The target is a nucleoside deaminase from Bacillaceae.

Target sequence: MTHDITAHAELLAVRRANEKLQPPFLEGTEMYASGQPCPMCMAAMHSANVDKIYFAYSYEDGEPYGLSSTHILEQLKKPTDQQTIEIKHVTPSDVDEHPYEMWINQS

Starting binder sequence: PGRILEIIRRIASARSPEEVERLIFELIREILREYGGRNLRVIIAVQRIRPNPYNVVVLLIPDEPSEIQIFVEVIEIN

This is the structural model for those sequences.
Amino acid sequence: MTHDITAHAELLAVRRANEKLQPPFLEGTEMYASGQPCPMCMAAMHSANVDKIYFAYSYEDGEPYGLSSTHILEQLKKPTDQQTIEIKHVTPSDVDEHPYEMWINQS
Amino acid sequence: PGRILEIIRRIASARSPEEVERLIFELIREILREYGGRNLRVIIAVQRIRPNPYNVVVLLIPDEPSEIQIFVEVIEIN
């Protein structure tokens, strides 16, 4: 079986909620989690307008067991040019219609 | 919030699927005790990280039903 590194309980719970409730936002939702949500899940919670999160075990509590996301959080706090992932903004030199303009002009 | 988190901690440390099942029923009872008067949908997601522990997430979602509705999802990841 191949592990899905994005298959965290928080994301799966949000996906299930979206399947049952249909709105893409979970405004007003309260979350209880055994562990502090990883940065990937926190981004999802913010995107969904989750109101409150309670958790029992911090990243520090999980470090002896390899269950901490501290390293990911540290990277995401850095400017994009200082992360271990090489991140480049590449500007097109040729210009046809901008894709975002095409997107907003659809009807 | 403290009583629900305490039960969640016990599920995370459970040593058997039978213990998890019992604790999920305790969790449901505590959610109903604390939130039973609210219009909520509840999703309880339990993810097993072999051999242990479990990750547990509870979502309390404001919704239209006239009474609380609870959905339980058990997910195994090897």
């Amino acid at each position: 079986m191949t592990h899905d590194i994005t298959a965290h309980a928080e994301l799966l719970a949000v996906r299930r909620a979206n399947e049952k409730l249909q709105p893409p936002f979970l405004e007003g939702t309260e979350m209880y989690a055994s562990g502090q949500p990883c940065p990937m899940c926190m981004a999802a919670m913010h995107s969904a307008n989750v109101d409150k999160i309670y958790f029992a075990y911090s990243y520090e509590d999980g470090e002896p067991y390899g269950l901490s996301s501290t390293h990911i959080l540290e990277q995401l706090k850095k400017p994009t040019d200082q992360q271990t992932i090489e991140i480049k903004h590449v500007t097109p030199s040729d210009v046809d219609e901008h894709p975002y303009e095409m997107w907003i002009n659809q009807s | 919030p403290g009583r629900i988190l305490e039960i969640i901690r016990r599920i995370a440390s459970a040593r058997s699927p039978e213990e998890v099942e019992r604790l999920i029923f305790e969790l449901i009872r505590e959610i109903l005790r604390e939130y039973g008067g609210r219009n909520l949908r509840v999703i309880i997601a339990v993810q097993r990280i072999r051999p242990n522990p479990y990750n547990v997430v509870v979502l309390l979602i404001p919704d239209e039903p006239s009474e609380i509705q609870i959905f339980v999802e058990v997910i195994e990841i090897n």

All structures and changes in binding described here are computed predictions, with no measurement behind them.

## Mutant 1: L5K and I43V

Substituting L5K and I43V in the starting binder reduced predicted binding. L5, on the binder's first helix, had rested against the target's Y32, Y54 and F55, while I43, on its first strand, had met the target's R16 and A17. The mutant could not be placed reliably, so its new contacts are unknown. A charged lysine among aromatic rings is a plausible liability, but the shorter valine may also have mattered. The starting design remained the running best.

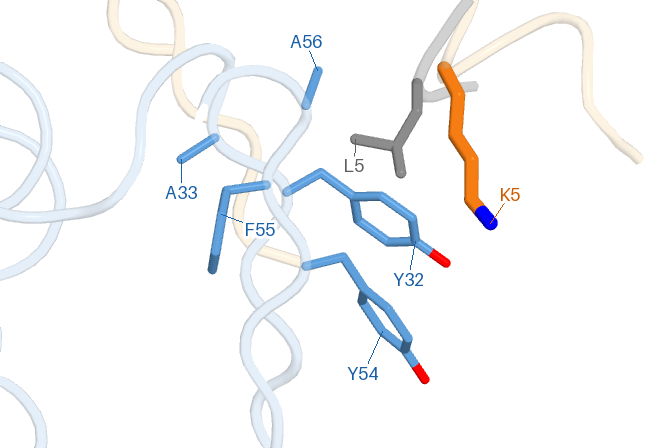
L5K near the target's Y32, Y54 and F55, with the old side chain gray, the new one orange and target residues blue. These views use one predicted model apiece and draw its polar contacts as dashes; some don't hold up in repeat predictions, and the text doesn't count them.

## Mutant 2: P1D and I31A

With P1D and I31A, predicted binding was essentially unchanged. Aspartate at the binder's N-terminus lay against the target's Y32 and Y54, as proline had. Position 31, on the second helix, had no stable contact with the target in either form. Elsewhere, the binder's R38 lost its salt bridge to the target's E30 without evident net cost. Neither substitution was kept.

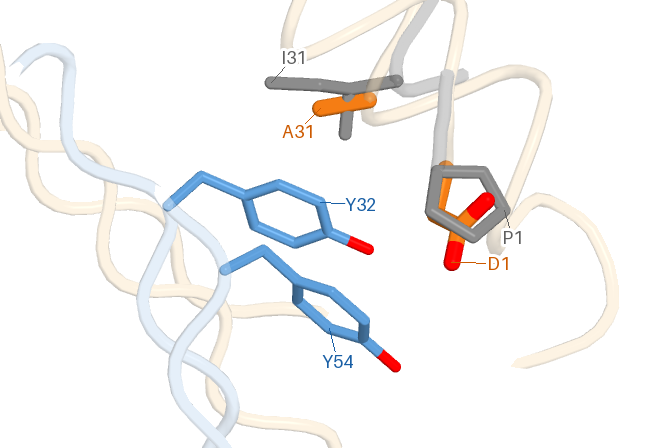
P1D and I31A, shown with the target's Y32 and Y54.

## Mutant 3: E34D and L59M

The pair E34D and L59M left predicted binding about the same and was not retained. The binder's E34, on the second helix, had only grazed the target's Y32, and the shorter aspartate made no lasting contact. On the second strand, M59 met the same target residues as leucine: A13, V14, T29 and M31. This largely nonpolar patch seems to accept either side chain.

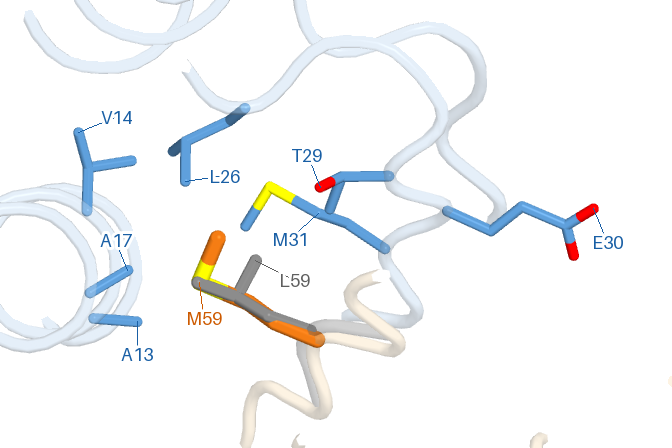
L59M among the target's A13, V14, T29 and M31.

## Mutant 4: F71E

F71E improved predicted binding. On the binder's third strand, phenylalanine had leaned against the target's K20; glutamate kept that contact and added a salt bridge. Nearby, the binder's I43 and I61 gained contacts with the target's A13 and A17, respectively, although some others were lost. The benefit could reflect charge pairing, removal of an aromatic ring from a polar setting, or this resettling. The mutant became the running best.

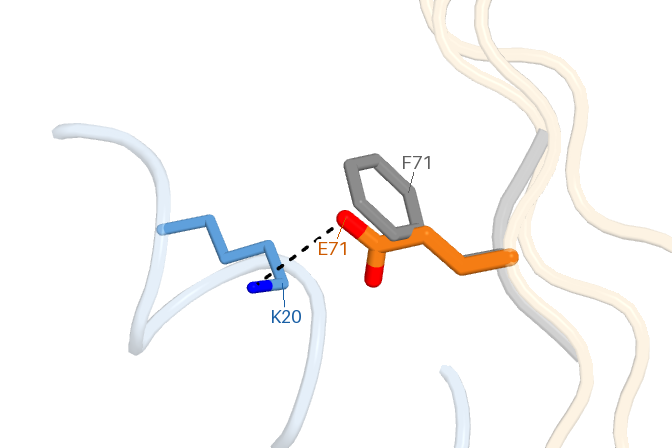
F71E beside the target's K20.

## Mutant 5: V56H

Predicted binding was reduced by V56H. The backbone of V56, on the binder's second strand, had hydrogen-bonded to the target's S34 as part of a strand pairing between the proteins. Histidine lost that bonding and only brushed the target's A9, A33 and S34. Valine favors an extended backbone, and a bulkier, more polar residue probably disturbed this end of the pairing. V56 stayed.

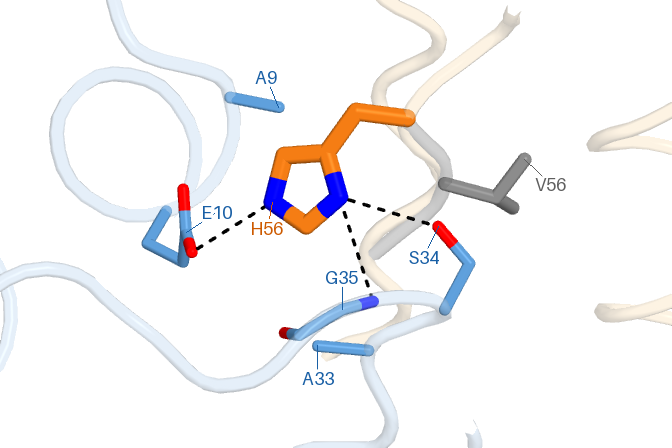
V56H near the target's A9, A33 and S34, with the old binder laid onto the new pose.

## Mutant 6: L32R, N52G and I61V

Together, L32R, N52G and I61V improved predicted binding. Binder positions 32, in the second helix, and 52, in a loop, had no persistent target contact before or after. On the second strand, V61 kept isoleucine's contact with the target's L21 but lost A17. The binder's P53, V58 and L59 gained contacts with the target's L67, Y32 and V14, respectively. Glycine may have eased the loop into place, but no single substitution can be credited. All three entered the running best.

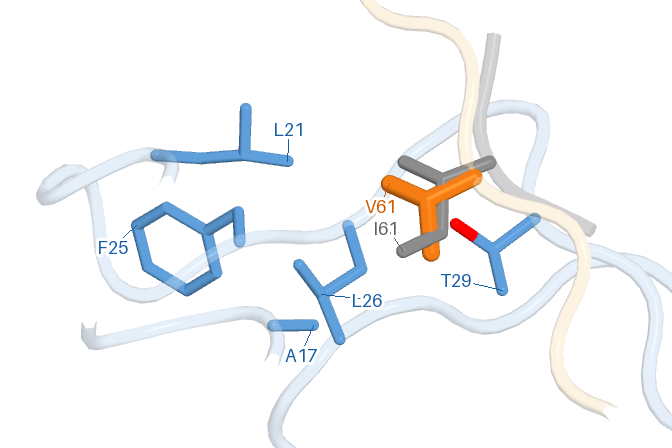
I61V near the target's A17 and L21.

## Mutant 7: V57T, D63A and E71R

Combining V57T, D63A and E71R made no clear difference to predicted binding. On the binder's second strand, T57 kept valine's contacts with the target's A9, E10 and M31, lost A33 and hydrogen-bonded to the E10 backbone. In the following loop, A63 gave up aspartate's contact with the target's L21, and R71 no longer engaged the target's K20. Either that salt bridge was dispensable or gains elsewhere offset it, such as one between the binder's R38 and the target's E30. The running best stood.

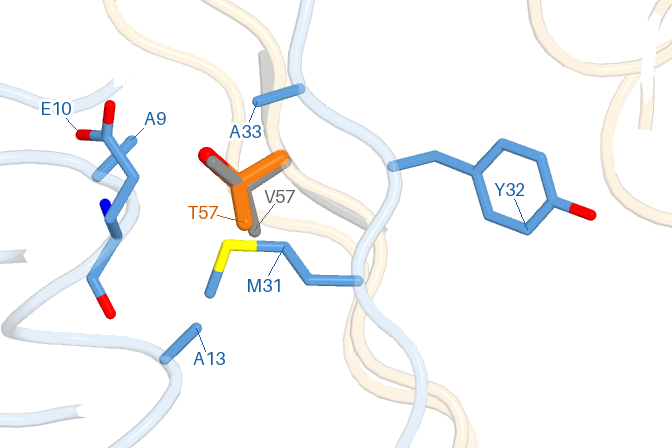
V57T among the target's A9, E10, M31 and A33.

## Mutant 8: L5V and V61T

Predicted binding held steady with L5V and V61T. In the running best, the binder's L5 touched the target's F55 and A56; valine touched Y32 and A56 instead. T61 stayed against the target's L21 and added a hydrogen bond to T29. Burying a hydroxyl costs it bonds to water, which may be why the new bond brought no net gain. The pair was dropped.

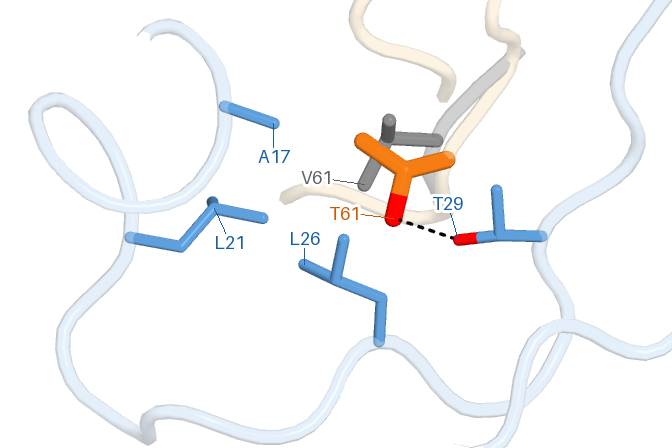
V61T beside the target's L21 and T29.

## Mutant 9: V56K

V56K sharply reduced predicted binding. Lysine formed a hydrogen bond to the target's H8 and a salt bridge to E10, but position 56 lost its backbone bonding to the target's S34. The binder's V57 paired with S34 instead and lost its contact with the target's A9, suggesting that the strand had slipped. As with histidine, disturbed strand pairing is the likely cause, and the new polar contacts did not compensate. Valine was retained.

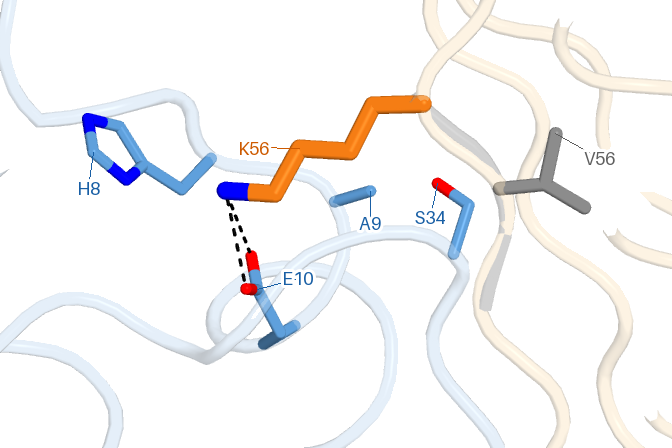
V56K near the target's H8, E10 and S34.

## Mutant 10: Y35L and E71H

The mutant carrying Y35L and E71H showed unchanged predicted binding. Leucine, on the binder's second helix, could not reproduce tyrosine's hydrogen bond to the target's Y32. H71 still lay along the target's K20, without a salt bridge. Neither polar interaction therefore appeared essential, and the running best stayed as it was.

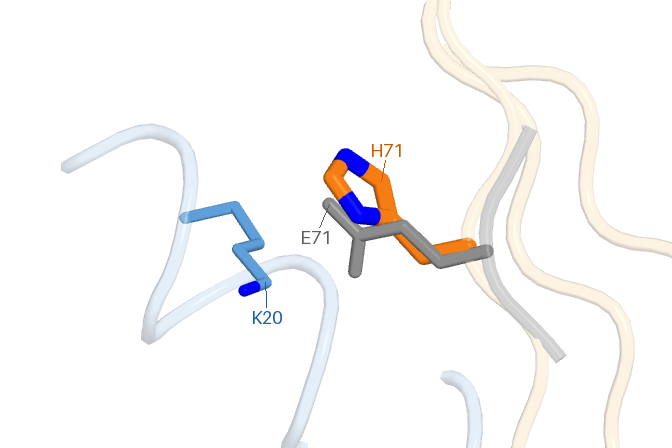
E71H beside the target's K20.

## Mutant 11: L5M, Q47H and V58F

L5M, Q47H and V58F together left predicted binding much as before. The binder's M5 touched the target's Y32 in place of F55 and A56. On the first strand, H47 kept glutamine's contacts with the target's H8 and A9, including the bond to the A9 backbone, but lost the bond to A7. F58 preserved valine's backbone pairing and side-chain contact with the target's Y32, while the binder's P1, I4 and Y35 lost their hold on that residue. Gains and losses may have canceled, and nothing was carried forward.

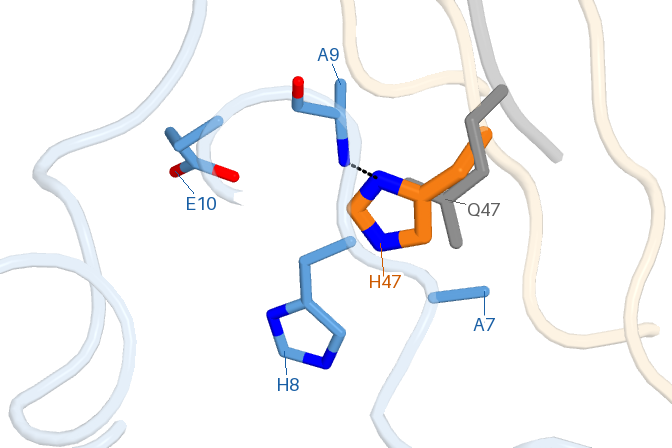
Q47H near the target's A7, H8 and A9.

## Mutant 12: D63L

D63L had no appreciable effect on predicted binding. The binder's loop aspartate had touched the target's L21, and leucine, though nonpolar, formed no stable contact in its place. The salt bridge from the binder's E71 to the target's K20 also disappeared, again without net cost. Position 63 seems peripheral, and aspartate stayed.

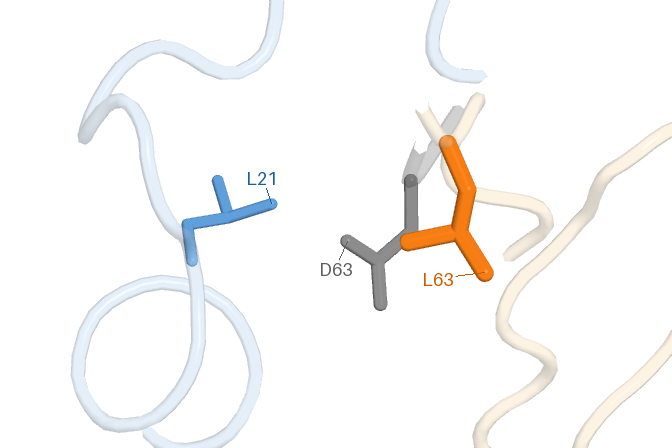
D63L near the target's L21.

## Mutant 13: N78Q

After N78Q, predicted binding was effectively the same. The binder's C-terminal asparagine had no consistent target contact, and the longer glutamine just reached the target's H3. Such a glancing touch from a chain end would be expected to add little. The substitution was not adopted.

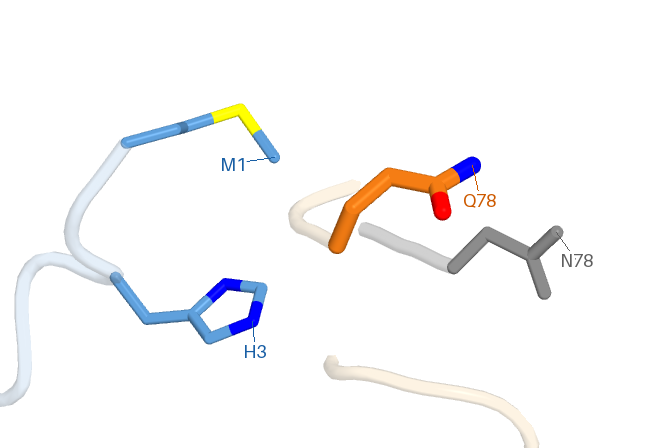
N78Q near the target's M1 and H3.

## Mutant 14: I4Y, R9L and I43V

Introducing I4Y, R9L and I43V reduced predicted binding. On the binder's first helix, Y4 met the target's Y32 as isoleucine had. L9 kept arginine's contacts with the target's A56 and Y57 and added S34, but lost the hydrogen bond to Y57. The binder's V43 still covered the target's A13 and A17 but no longer reached R16. Both mutants containing I43V lost ground, which casts suspicion on it, though it was never tested alone. All three substitutions were discarded.

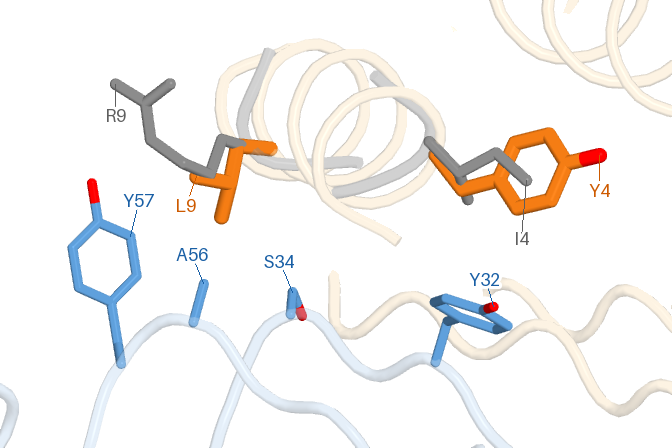
R9L and I4Y with the target's Y32, S34, A56 and Y57.

## Mutant 15: P1S and P62Y

Predicted binding was reduced when P1S was paired with P62Y. The binder's S1 exchanged proline's contacts with the target's Y32 and Y54 for a backbone hydrogen bond to Y32. At the end of the second strand, Y62 lay against the target's L21, whereas proline had met G28. The whole binder shifted, and its Q47 lost contacts with the target's A7 and A9. Losing the compact proline at 62 may have unsettled the strand, though P1S could have contributed. The running best kept both prolines.

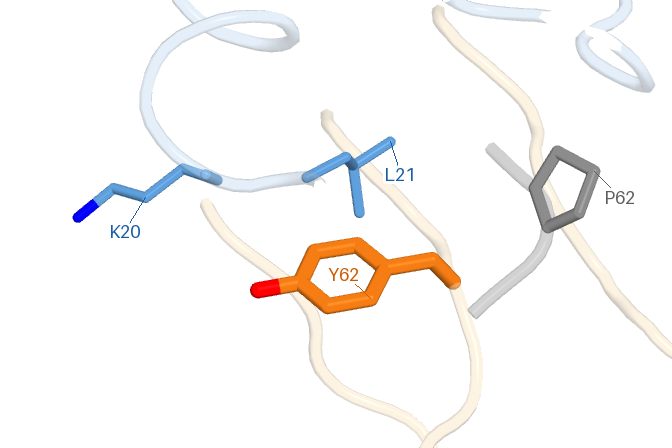
P62Y near the target's K20 and L21, with the old binder laid onto the new pose.

## Mutant 16: P62D

On its own, P62D reduced predicted binding. Aspartate still touched the target's G28, but the binder's L59 and V61 lost their contacts with the target's V14 and L21, respectively. Taken with the tyrosine mutant, this suggests that proline's rigid ring helps seat the end of the strand. A negative charge near the target's E27 may have added to the penalty. P62 was kept.

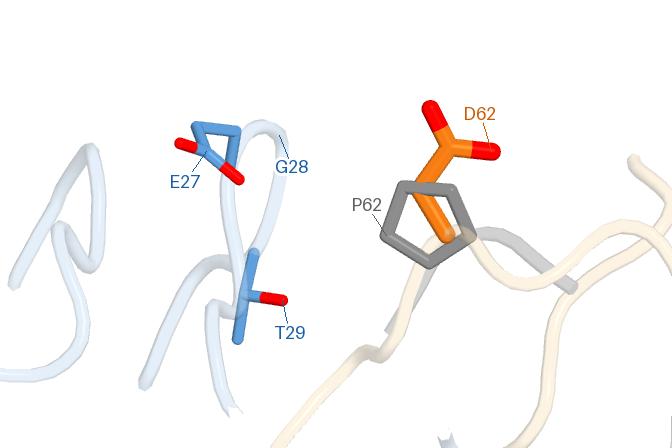
P62D beside the target's E27, G28 and T29.

## Mutant 17: E71D

Shortening the side chain with E71D left predicted binding unchanged. Aspartate preserved both the contact and the salt bridge with the target's K20, probably because lysine is flexible enough to meet either acid. Glutamate remained in the running best.

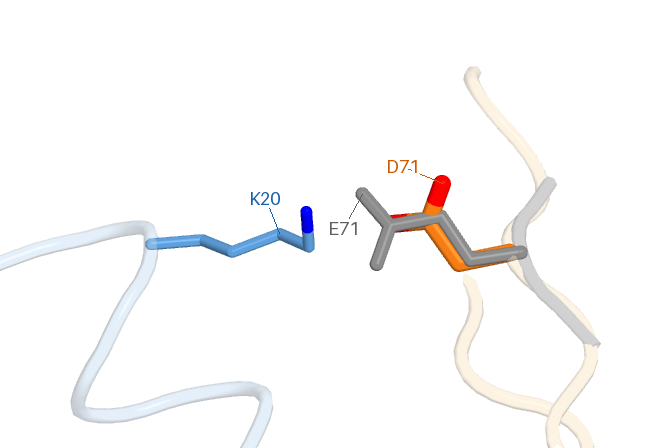
E71D beside the target's K20.

## Mutant 18: L5M and Q47V

L5M with Q47V improved predicted binding. Where the binder's L5 had touched the target's F55 and A56, the longer, more flexible methionine also reached Y32 and Y54. V47 gave up glutamine's hydrogen bonds to the target's A7 and A9 backbone and its contact with H8, keeping a nonpolar contact with A9. Valine's preference for strands may have helped. L5M had brought no net gain in mutant 11, so the benefit may depend on Q47V or on the combination. Both entered the running best.

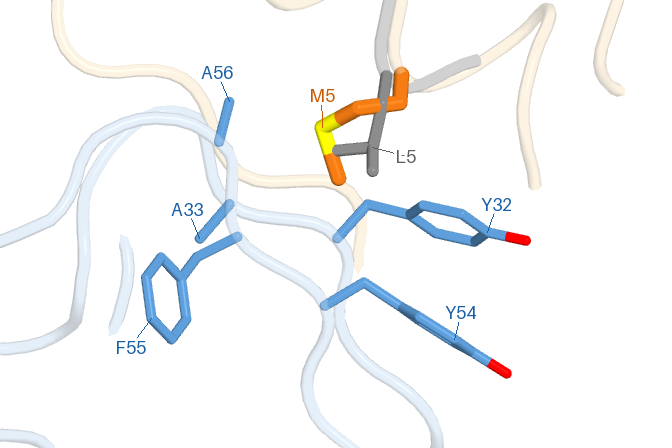
L5M among the target's Y32, Y54, F55 and A56.

## The final design

Mutant 18 was the best design overall, with predicted binding greatly improved over the start and a confidently modelled interface. It carried L5M, L32R, Q47V, N52G, I61V and F71E.

Final binder sequence: PGRIMEIIRRIASARSPEEVERLIFELIREIRREYGGRNLRVIIAVVRIRPGPYNVVVLLVPDEPSEIQIEVEVIEIN

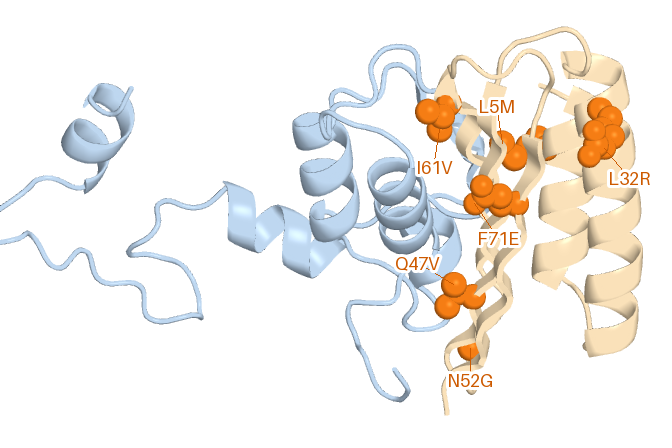
The final complex, with the target pale blue, the binder pale orange and side chains that differ from the start as orange spheres.

## What the target wants

The predictions favor a binder strand paired with the target's edge, with binder positions 56, 58 and 60 bonded through their backbones to the target's S34, Y32 and E30. Valine at 56 and proline at 62 are worth preserving. Between them, the binder's V57 and L59 cover the target's A9, A13 and M31, and similarly sized threonine and methionine, respectively, were tolerated.

On the binder's first helix, the predictions favor nonpolar residues at 4, 5 and 8 around the target's Y32, with M5 extending to Y54 and F55 and the binder's R9 lying against Y57. Over the target's helix, they favor isoleucine at binder position 43 and, alongside M5, valine at 47, while the binder's E73 pairs with the target's R16. Glutamate was preferred to phenylalanine at binder position 71, but other polar residues were tolerated, and its salt bridge was absent from the final model.

The changes to avoid are histidine or lysine at binder position 56 and aspartate at 62. L5K, I43V and P62Y are also suspect, though each was tested only in combination. Above all, the predictions favor intact strand pairing and close nonpolar packing over extra polar contacts gained at their expense.